# Designing a minibinder for a DUF1990 protein

The surface this binder covers, on a DUF1990 domain-containing protein from an Acidobacteriota bacterium, combines strands and loops bearing leucines and phenylalanines with a helical stretch rich in arginine and lysine.

Target sequence: MFLLNKPDETFIRRFLEEREGEPFSYPEPGASRAVAPSGYNVDHNRVMLGEGRETFSKAIIALKSWKMFDIQWLKLCWADTPIVVGATIGVLVNHLGFWSLNANRIVYVMEEKGEIERYGFAYGTLLAHAECGEERFSVEYHRADNKVWFEIYAFSKPKHILAKAGYPFSRRLQKRFAKESKKAMVNAVNNGHINGSFNPTPP

Starting binder, 84 residues: LADDVVRVRAVMKKLPDGTVVGHLDFLDKDGNRLARKPLTEKDEVAFRFMALVEADAVAPDAEVELVDEDGNVLARDPALDDDD

Folding the sequences together gives this model.
């Protein structure tokens, strides 16, 4: 949904409530677990967060706290949303003084054990979304080299007439989100609660 | 081309029928106009969106500034990062 004026909280809450029963805008919910379906753009982004199980524990907390959305030009509605299947999320973005508000729903939550331990989830677009697609956010711990990674895996295509007309720009915006999301996760894991006040025992 | 452009100024005028007319000025670091591109859209949302699309196609790293015909700044993009 595109809006000339910034929506207030009452508007956003009603928007999300009206979409709670809405079907996904695409026929492949959960496909981000495997090979993305044909006809979509696929984006795969990874960044190392650090090493060790303590880093992995911080990464899980950061992901559950939606820290990958700690980006100045967007607002997640809402940052206290629990990571559970069926939870509905809004993403509000400012574009040169006009606004986009899009609804998503969590499709799955995943926890995997083994040589690579993973925690993650995916959300998919609802009918009111300007694009169709699914986005997976995950953190992983590699036992072999002790490294911790954050990964964004997404497939998408444009739906709304303006999103189709401006698709090259929309693609750059998705890449900017991925870049800033990676930066936000690195910061949250290395500078988050431990570094939230440069000195946790200030004089 | 893109290396010389540091700002794109979108000039917007709303007509009585709701159509929005104007242009994009592609500016260098000294404020010299390197190029101008006309832009007309059916409403303000479409104009602002297409201004971003056209600016990004020419100068993806440039600041975009929306002004009225009197030069008053109505919005900036990115308004969010270190440019704020």
């Amino acid at each position: 949904m595109f809006l000339l004026n910034k929506p207030d909280e009452t508007f956003i809450r009603r928007f999300l409530e009206e979409r709670e029963g809405e079907p996904f805008s695409y026929p492949e919910p959960g496909a981000s677990r495997a090979v993305a379906p044909s006809g979509y753009n696929v984006d795969h982004n990874r960044v190392m967060l650090g090493e060790g199980r303590e880093t992995f524990s911080k990464a899980i907390i950061a992901l559950k706290s939606w820290k990958m959305f700690d980006i100045q030009w967007l607002k997640l509605c809402w940052a206290d949303t629990p990571i559970v299947v069926g939870a509905t999320i809004g993403v509000l973005v400012n574009h040169l003084g006009f606004w986009s508000l899009n609804a998503n729903r969590i499709v799955y939550v995943m926890e995997e054990k083994g040589e690579i331990e993973r925690y993650g989830f995916a959300y998919g677009t609802l009918l009111a979304h300007a694009e169709c697609g699914e986005e997976r956010f995950s953190v992983e711990y590699h036992r072999a080299d002790n490294k911790v990674w954050f990964e964004i895996y997404a497939f998408s295509k444009p739906k709304h007439i303006l999103a189709k007309a401006g698709y090259p720009f929309s693609r750059r915006l998705q890449k900017r989100f991925a870049k800033e999301s990676k930066k936000a996760m690195v910061n949250a894991v290395n500078n988050g609660h431990i570094n939230g006040s440069f000195n946790p025992t200030p004089p | 081309l893109a290396d010389d452009v540091v700002r794109v100024r979108a000039v917007m005028k709303k007509l009585p029928d709701g159509t929005v007319v104007g242009h994009l000025d592609f500016l260098d670091k000294d404020g010299n106009r390197l190029a101008r591109k006309p832009l007309t859209e059916k409403d303000e949302v479409a104009f602002r969106f297409m201004a971003l699309v056209e600016a990004d196609a020419v100068a993806p790293d440039a600041e975009v500034e929306l002004v009225d015909e009197d030069g008053n700044v109505l919005a900036r993009d990115p308004a969010l990062d270190d440019d704020d």

Every structure and outcome here is a computed prediction, untested by experiment. Each design mutates the template, meaning the best binder so far, and is compared with it.

## 1. Phe49Tyr/Leu66Phe

Phe49, on the binder's helix, rests against target Phe98, while strand residue Leu66 meets target Leu96. Does Phe49Tyr/Leu66Phe improve or worsen predicted binding?

Result: It worsens it. No reliable bound structure emerges, though the added bulk may crowd this hydrophobic patch.

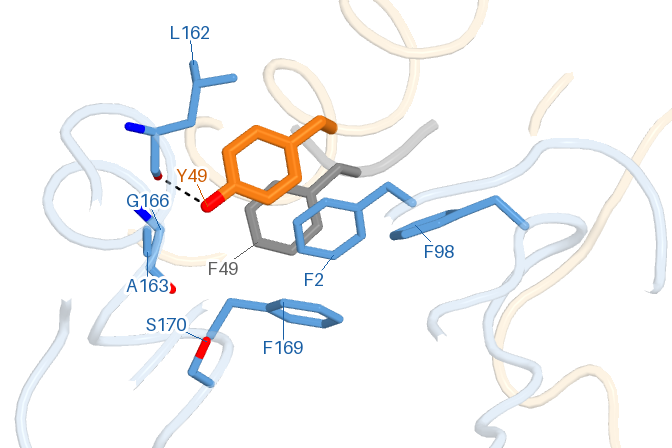
Phe49Tyr near target Phe98 and Phe169, with the old side chain gray, the new one orange and target residues blue. Throughout, dashed lines are the polar contacts of just the one model drawn; a bond that most other predictions lack is treated as absent in the text.

## 2. Arg48Asn/Leu80Phe

Helix residue Arg48 hydrogen-bonds to the target backbone at Leu96 and Gly97 and lies against Phe98. Loop residue Leu80 has no steady partner. Is Arg48Asn/Leu80Phe a stronger predicted binder than the template?

Result: No, weaker. Its placement is uncertain, but asparagine may be too short to replace arginine's hydrogen bonds.

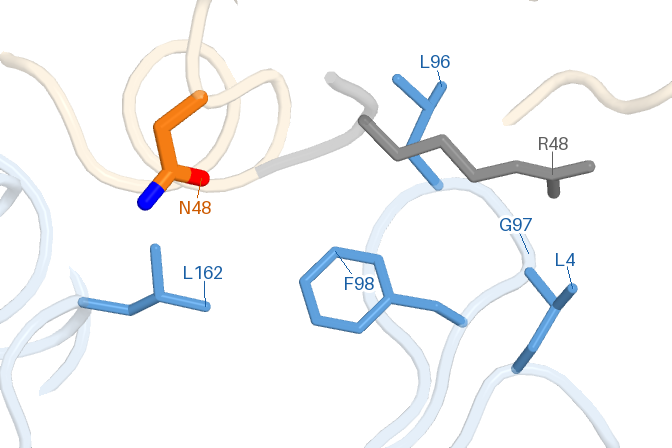
Arg48Asn overlaid on the template's pose, near target Leu96, Gly97 and Phe98.

## 3. Glu44Val/Pro60Tyr

Helix residue Glu44 touches target Leu4, and loop residue Pro60 grazes target Arg172 and Arg176. Is Glu44Val/Pro60Tyr expected to bind worse?

Result: Yes, worse. There are no dependable contacts to explain why.

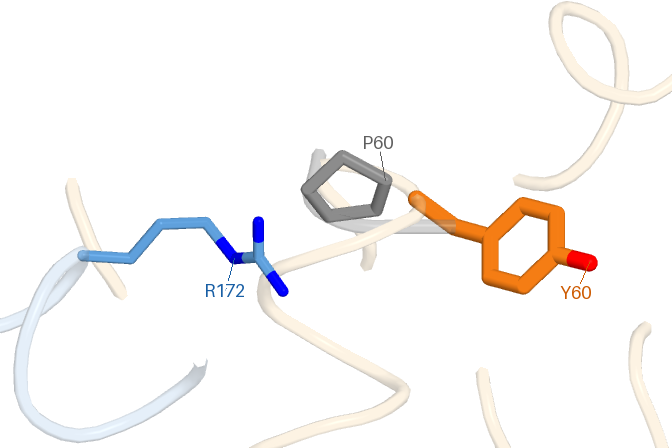
Pro60Tyr overlaid on the template's pose, beside target Arg172.

## 4. Glu44Leu/Phe49Asn

Binder Glu44 and Phe49 contact target Leu4 and Phe98, respectively. Should Glu44Leu/Phe49Asn be considered a downgrade?

Result: Yes, a predicted downgrade. The complex is unresolved, but polar asparagine plausibly makes a poor neighbor for the target's aromatic ring.

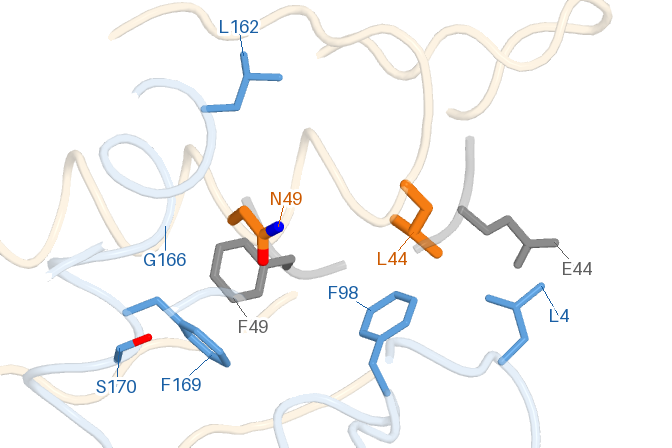
Glu44Leu/Phe49Asn near target Leu4, Phe98 and Phe169.

## 5. Phe49Leu/Asp56Phe

Binder Phe49 meets target Phe98. Farther along the helix, Asp56 touches target Phe169 and forms a salt bridge with Arg172. Is predicted binding better after Phe49Leu/Asp56Phe, or not?

Result: Better, yes, and this becomes the template. Leu49 reaches target Phe98 and Phe169, while Phe56 covers target Pro168, Phe169 and Arg172. Binder Leu52 gains target Phe98, and binder Asp77 slips off target Leu96. Broader hydrophobic contact seems to outweigh the lost salt bridge, though neither mutation can take sole credit.

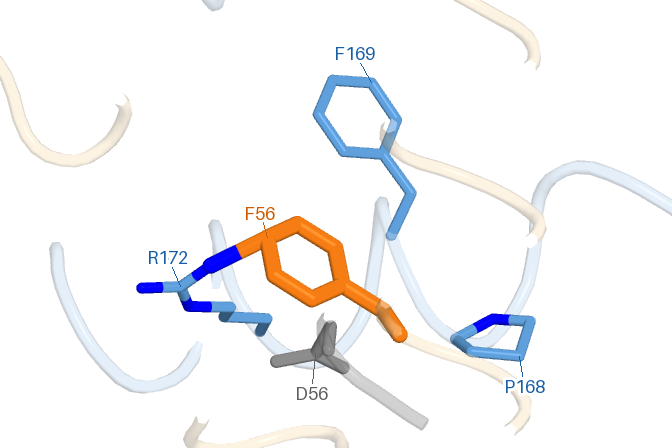
Asp56Phe beside target Pro168, Phe169 and Arg172.

## 6. Arg48Phe/Pro60Asp

Binder Arg48 hydrogen-bonds to the backbone of target Leu96, and Pro60 brushes target Arg172. What does Arg48Phe/Pro60Asp do to predicted binding?

Result: It greatly impairs it, leaving no trustworthy pose. One likely cause is that a phenylalanine side chain cannot donate that hydrogen bond.

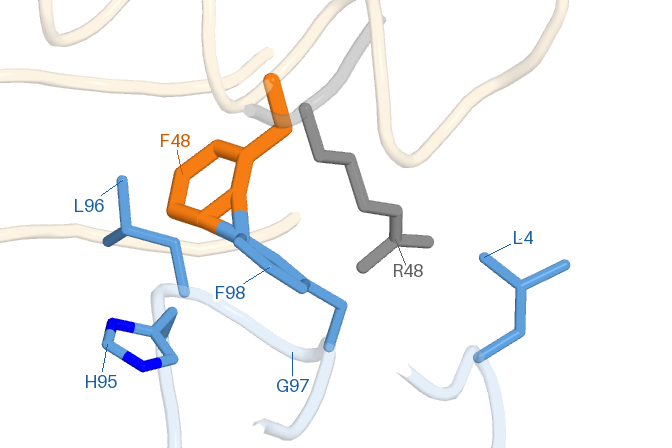
Arg48Phe near target Leu96, Gly97 and Phe98.

## 7. Leu49Phe/Leu52Asn

Helix residues Leu49 and Leu52 both touch target Phe98 and Phe169, and Leu52 also meets target His95 and Leu96. Does Leu49Phe/Leu52Asn improve or worsen modelled binding?

Result: It worsens it sharply. The geometry is uncertain, but burying polar asparagine amid this patch is probably costly.

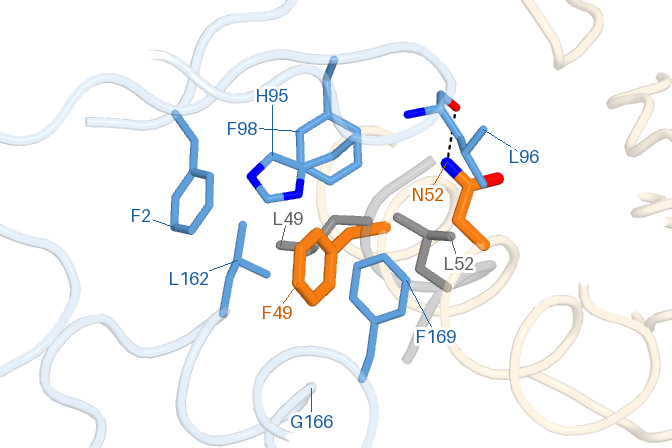
Leu49Phe/Leu52Asn among target His95, Leu96, Phe98 and Phe169.

## 8. Leu52Arg/Ala62Ile

Binder Leu52 sits in that hydrophobic patch, while the backbone of loop residue Ala62 hydrogen-bonds to target Arg172. Is Leu52Arg/Ala62Ile a stronger predicted binder?

Result: No, far weaker, with no settled placement. A long, charged arginine likely fits badly where leucine nestles.

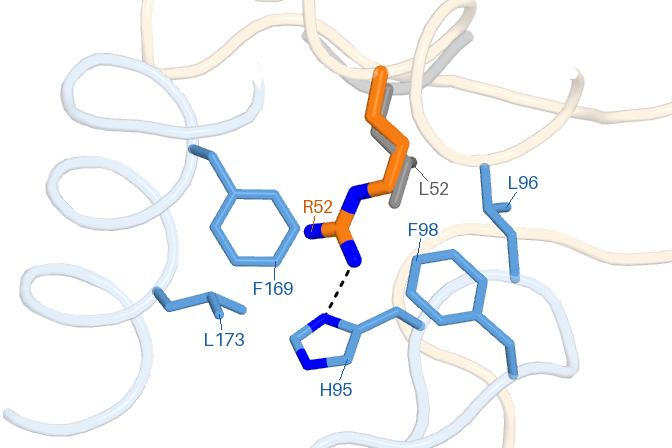
Leu52Arg among target His95, Leu96, Phe98 and Phe169.

## 9. Leu52Tyr/Pro60Tyr

Binder Leu52 touches both Phe98 and Phe169 of the target, whereas Pro60 only skims target Arg172. Is Leu52Tyr/Pro60Tyr expected to bind worse?

Result: Yes, much worse, and no clear complex emerges. Tyrosine may be too large for position 52, although Pro60Tyr also appears in the weaker design 3.

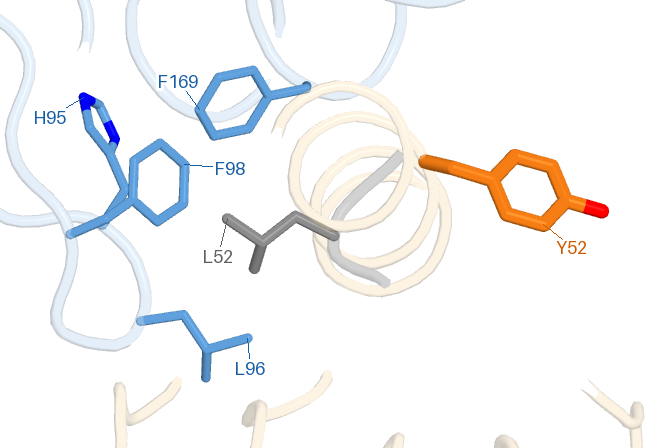
Leu52Tyr overlaid on the template's pose, near target Leu96, Phe98 and Phe169.

## 10. Leu49Ile/Ala62Gly

Binder Leu49 lies against target Phe98 and Phe169, and Ala62 bonds through its backbone to target Arg172. Should Leu49Ile/Ala62Gly count as a downgrade?

Result: Yes, a predicted downgrade. Without a reliable pose, either isoleucine's different branching or glycine's flexibility could be responsible.

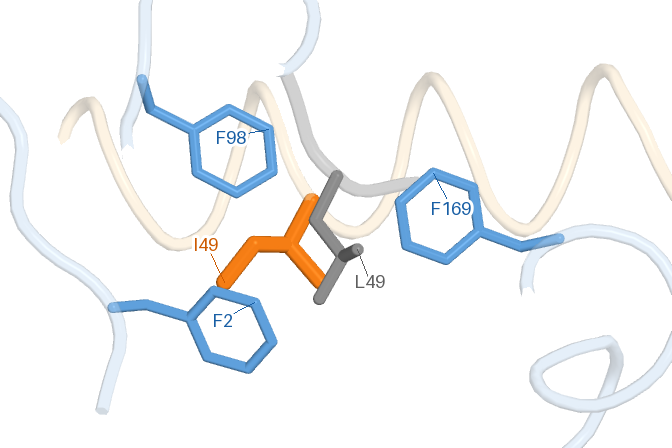
Leu49Ile near target Phe2, Phe98 and Phe169.

## 11. Val53Ala/Phe56Thr

Helix residue Val53 touches target Gly166, and Phe56 covers target Pro168, Phe169 and Arg172. Is computed binding better after Val53Ala/Phe56Thr?

Result: Not better; about the same, so the template stays. Thr56 keeps target Pro168 and Arg172, while binder Ala53, Leu49 and Met50 meet target Ala165. Binder Leu52 trades target Phe98 for Arg172. This repacking may compensate for the smaller side chains.

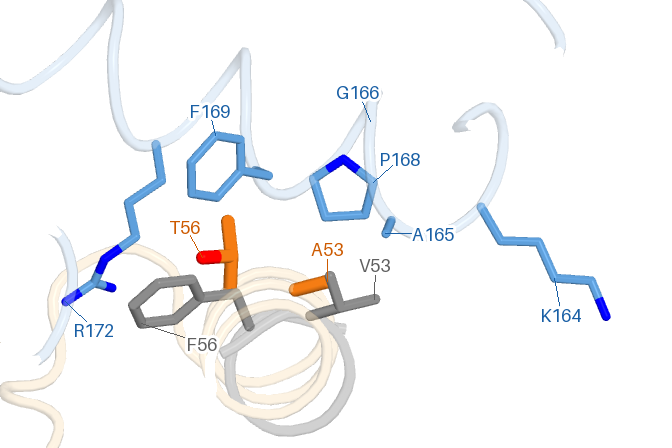
Val53Ala/Phe56Thr near target Ala165, Gly166, Pro168 and Arg172.

## 12. Phe56Asp/Pro60Arg

Binder Phe56 spans target Pro168, Phe169 and Arg172, with Pro60 at that arginine's edge. What does Phe56Asp/Pro60Arg do to predicted binding?

Result: It impairs it. Asp56 regains its salt bridge with target Arg172 but loses the other two partners, and binder Leu52 leaves target Phe98. Arg60 bonds through its backbone to target Arg172 but sits near target Lys175. Lost packing and repulsion between positive charges may both contribute.

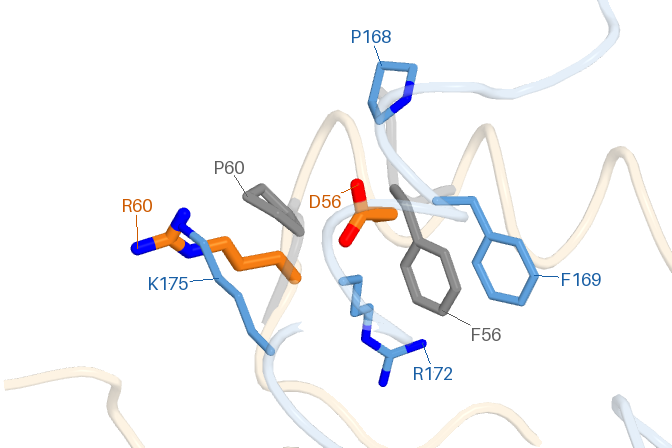
Phe56Asp/Pro60Arg near target Pro168, Phe169, Arg172 and Lys175.

## 13. Arg48Lys/Leu66Arg

Target Leu96 receives a hydrogen bond from binder Arg48 and nonpolar contact from binder Leu66. Does Arg48Lys/Leu66Arg improve or worsen predicted binding?

Result: It worsens it greatly, with no credible pose. Lysine may lack arginine's bonding geometry, or a charge at 66 may disrupt hydrophobic packing.

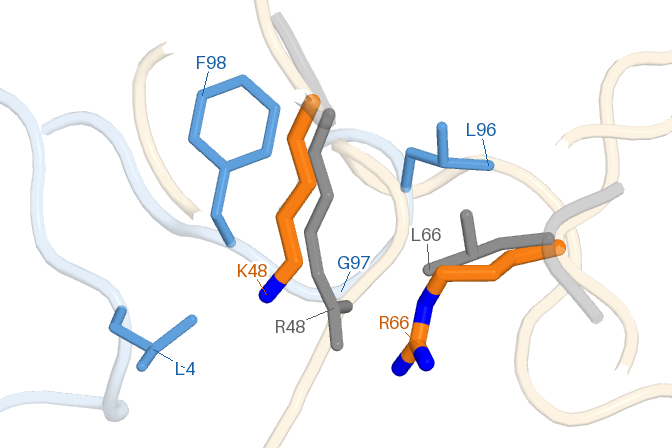
Arg48Lys/Leu66Arg overlaid on the template's pose, near target Leu96 and Phe98.

## 14. Arg48Trp/Asp82His

Besides its hydrogen bond, binder Arg48 leans on target Phe98. Loop residue Asp82 makes no lasting contact. Is Arg48Trp/Asp82His a stronger predicted binder?

Result: No, far weaker. The contacts are uncertain, but a rigid ring probably cannot reproduce arginine's reach to the target backbone.

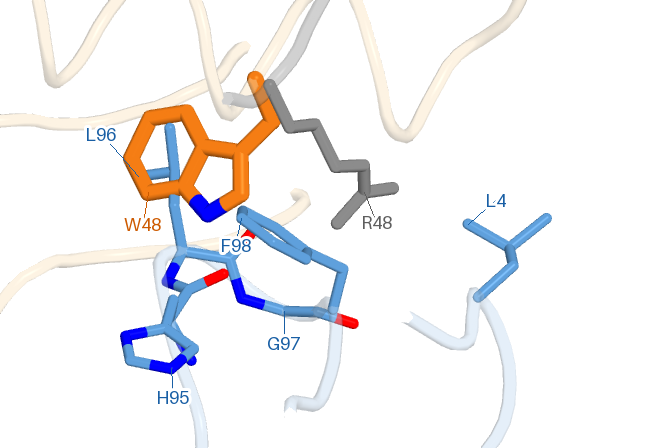
Arg48Trp overlaid on the template's pose, near target Leu96, Gly97 and Phe98.

## 15. Leu52Ile/Pro60Gln

Binder Leu52 contacts target His95, Leu96, Phe98 and Phe169, while Pro60 grazes target Arg172. Is Leu52Ile/Pro60Gln expected to bind worse?

Result: Yes, far worse, without a dependable pose. Position 52 may need leucine's exact shape, but losing the loop's rigid proline could also explain it.

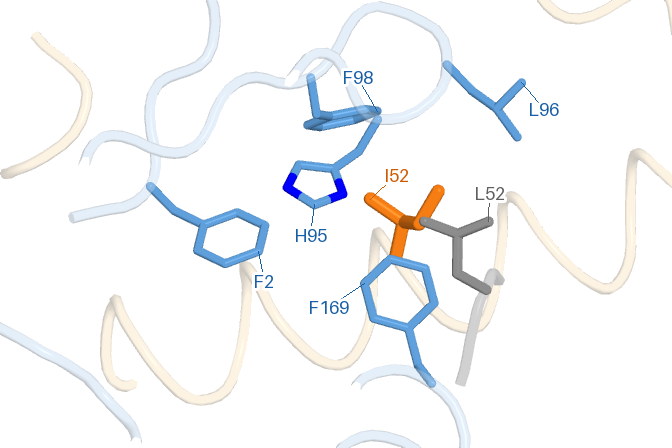
Leu52Ile among target His95, Leu96, Phe98 and Phe169.

## 16. Asp77Glu/Pro78Val

Strand residue Asp77 forms a salt bridge with target Arg172, and loop residue Pro78 rests on target Arg176. Should Asp77Glu/Pro78Val be considered a downgrade?

Result: No, a predicted upgrade, and the new template. Glu77 pairs with both arginines and hydrogen-bonds to the backbone of target Leu96. The Val78 backbone bonds to target Arg172, and binder Leu80 settles against target Arg172, Lys175 and Arg176. Glutamate's extra reach plausibly helps.

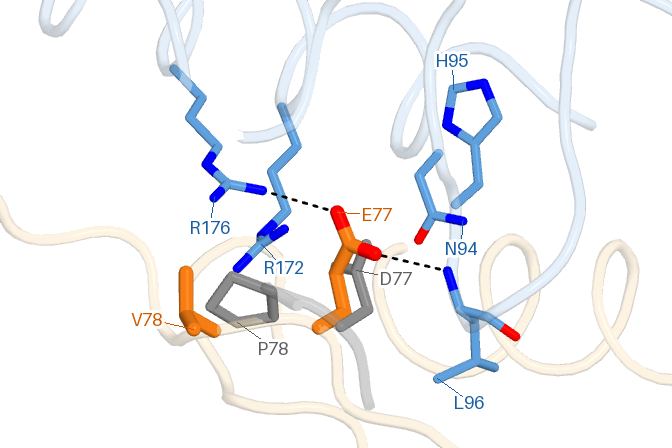
Asp77Glu/Pro78Val near target Leu96, Arg172 and Arg176.

## 17. Ala62Gly/Val78Pro

Binder Ala62 now only brushes target Arg172, to which the Val78 backbone hydrogen-bonds. Is predicted binding better after Ala62Gly/Val78Pro, or not?

Result: Better, yes, and both mutations carry forward. Gly62 and Pro78 bond through their backbones to target Arg172, Pro78 touches target Arg176 again, and binder Val53 gains target Pro168. Glycine may let its loop fit more closely.

In hindsight, this points to Glu77 for the gain in design 16 and Ile49 for the loss in design 10, though neither is tested alone.

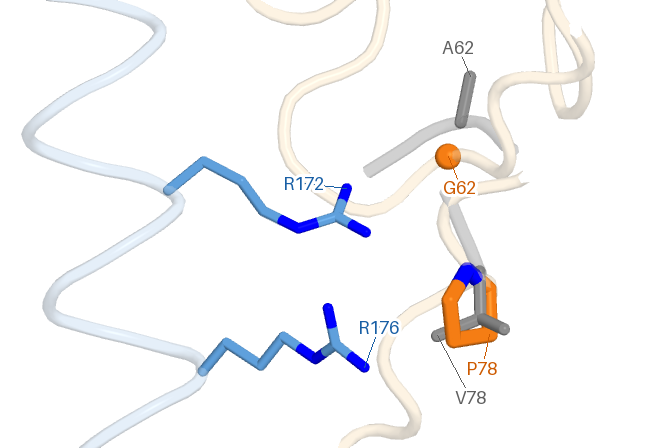
Ala62Gly/Val78Pro beside target Arg172 and Arg176.

## 18. Pro60Gln/Pro78Arg

Both binder prolines make backbone hydrogen bonds to target Arg172, and Pro78 also lies against target Arg176. What does Pro60Gln/Pro78Arg do to predicted binding?

Result: It severely impairs it. Gln60 keeps its bond, but Arg78 loses its own and scarcely reaches target Arg176. Binder Val53 and Ala57 leave target Pro168, and binder Asp61 loses a salt bridge with target Lys175. Looser loops and added positive charge are plausible causes.

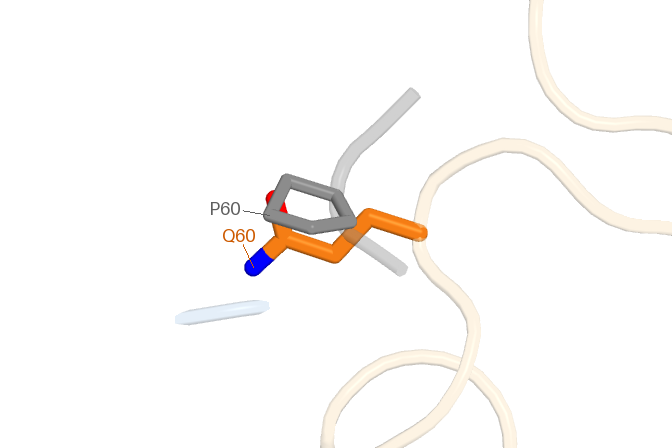
Pro60Gln, with no target residue close enough to draw.

## What the predictions favor

The best binder is design 17, which carries Phe49Leu/Asp56Phe/Ala62Gly/Asp77Glu. It is predicted to bind far better than the starting design, with a confidently modelled interface.

Final sequence: LADDVVRVRAVMKKLPDGTVVGHLDFLDKDGNRLARKPLTEKDEVAFRLMALVEAFAVAPDGEVELVDEDGNVLAREPALDDDD

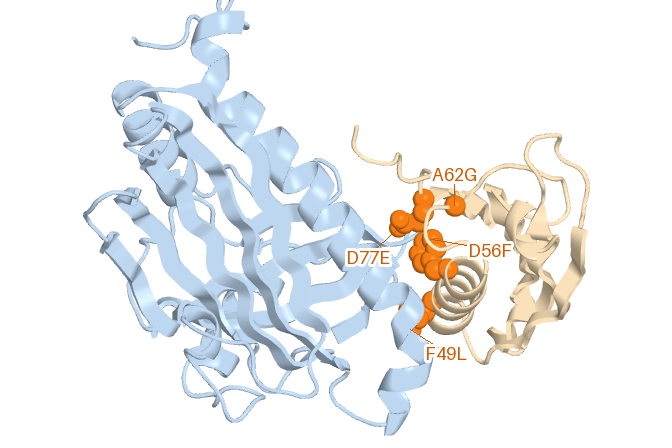
The final complex, with the target pale blue, the binder pale orange and side chains that differ from the start as orange spheres.

Because the mutations come in pairs, each position's preference is an inference. On the binder's helix, the predictions favor arginine at 48 to reach the backbone of target Leu96, and leucines at 49 and 52 against target Phe98 and Phe169. Position 56 suits an uncharged side chain touching target Pro168: phenylalanine, or threonine alongside Ala53. Nonpolar binder residues Val64, Leu66 and Ala75 cover target Leu96.

Facing the target's positive helical stretch, the predictions favor acidic Glu77 and Asp61, a leucine at 80 for packing, and loops whose backbones meet target Arg172 through Pro60, Gly62 and Pro78. They argue against replacing Arg48, Leu52 or Pro60, putting polar or oversized groups into the hydrophobic patch, and bringing positive charge near target Lys175 and Arg176.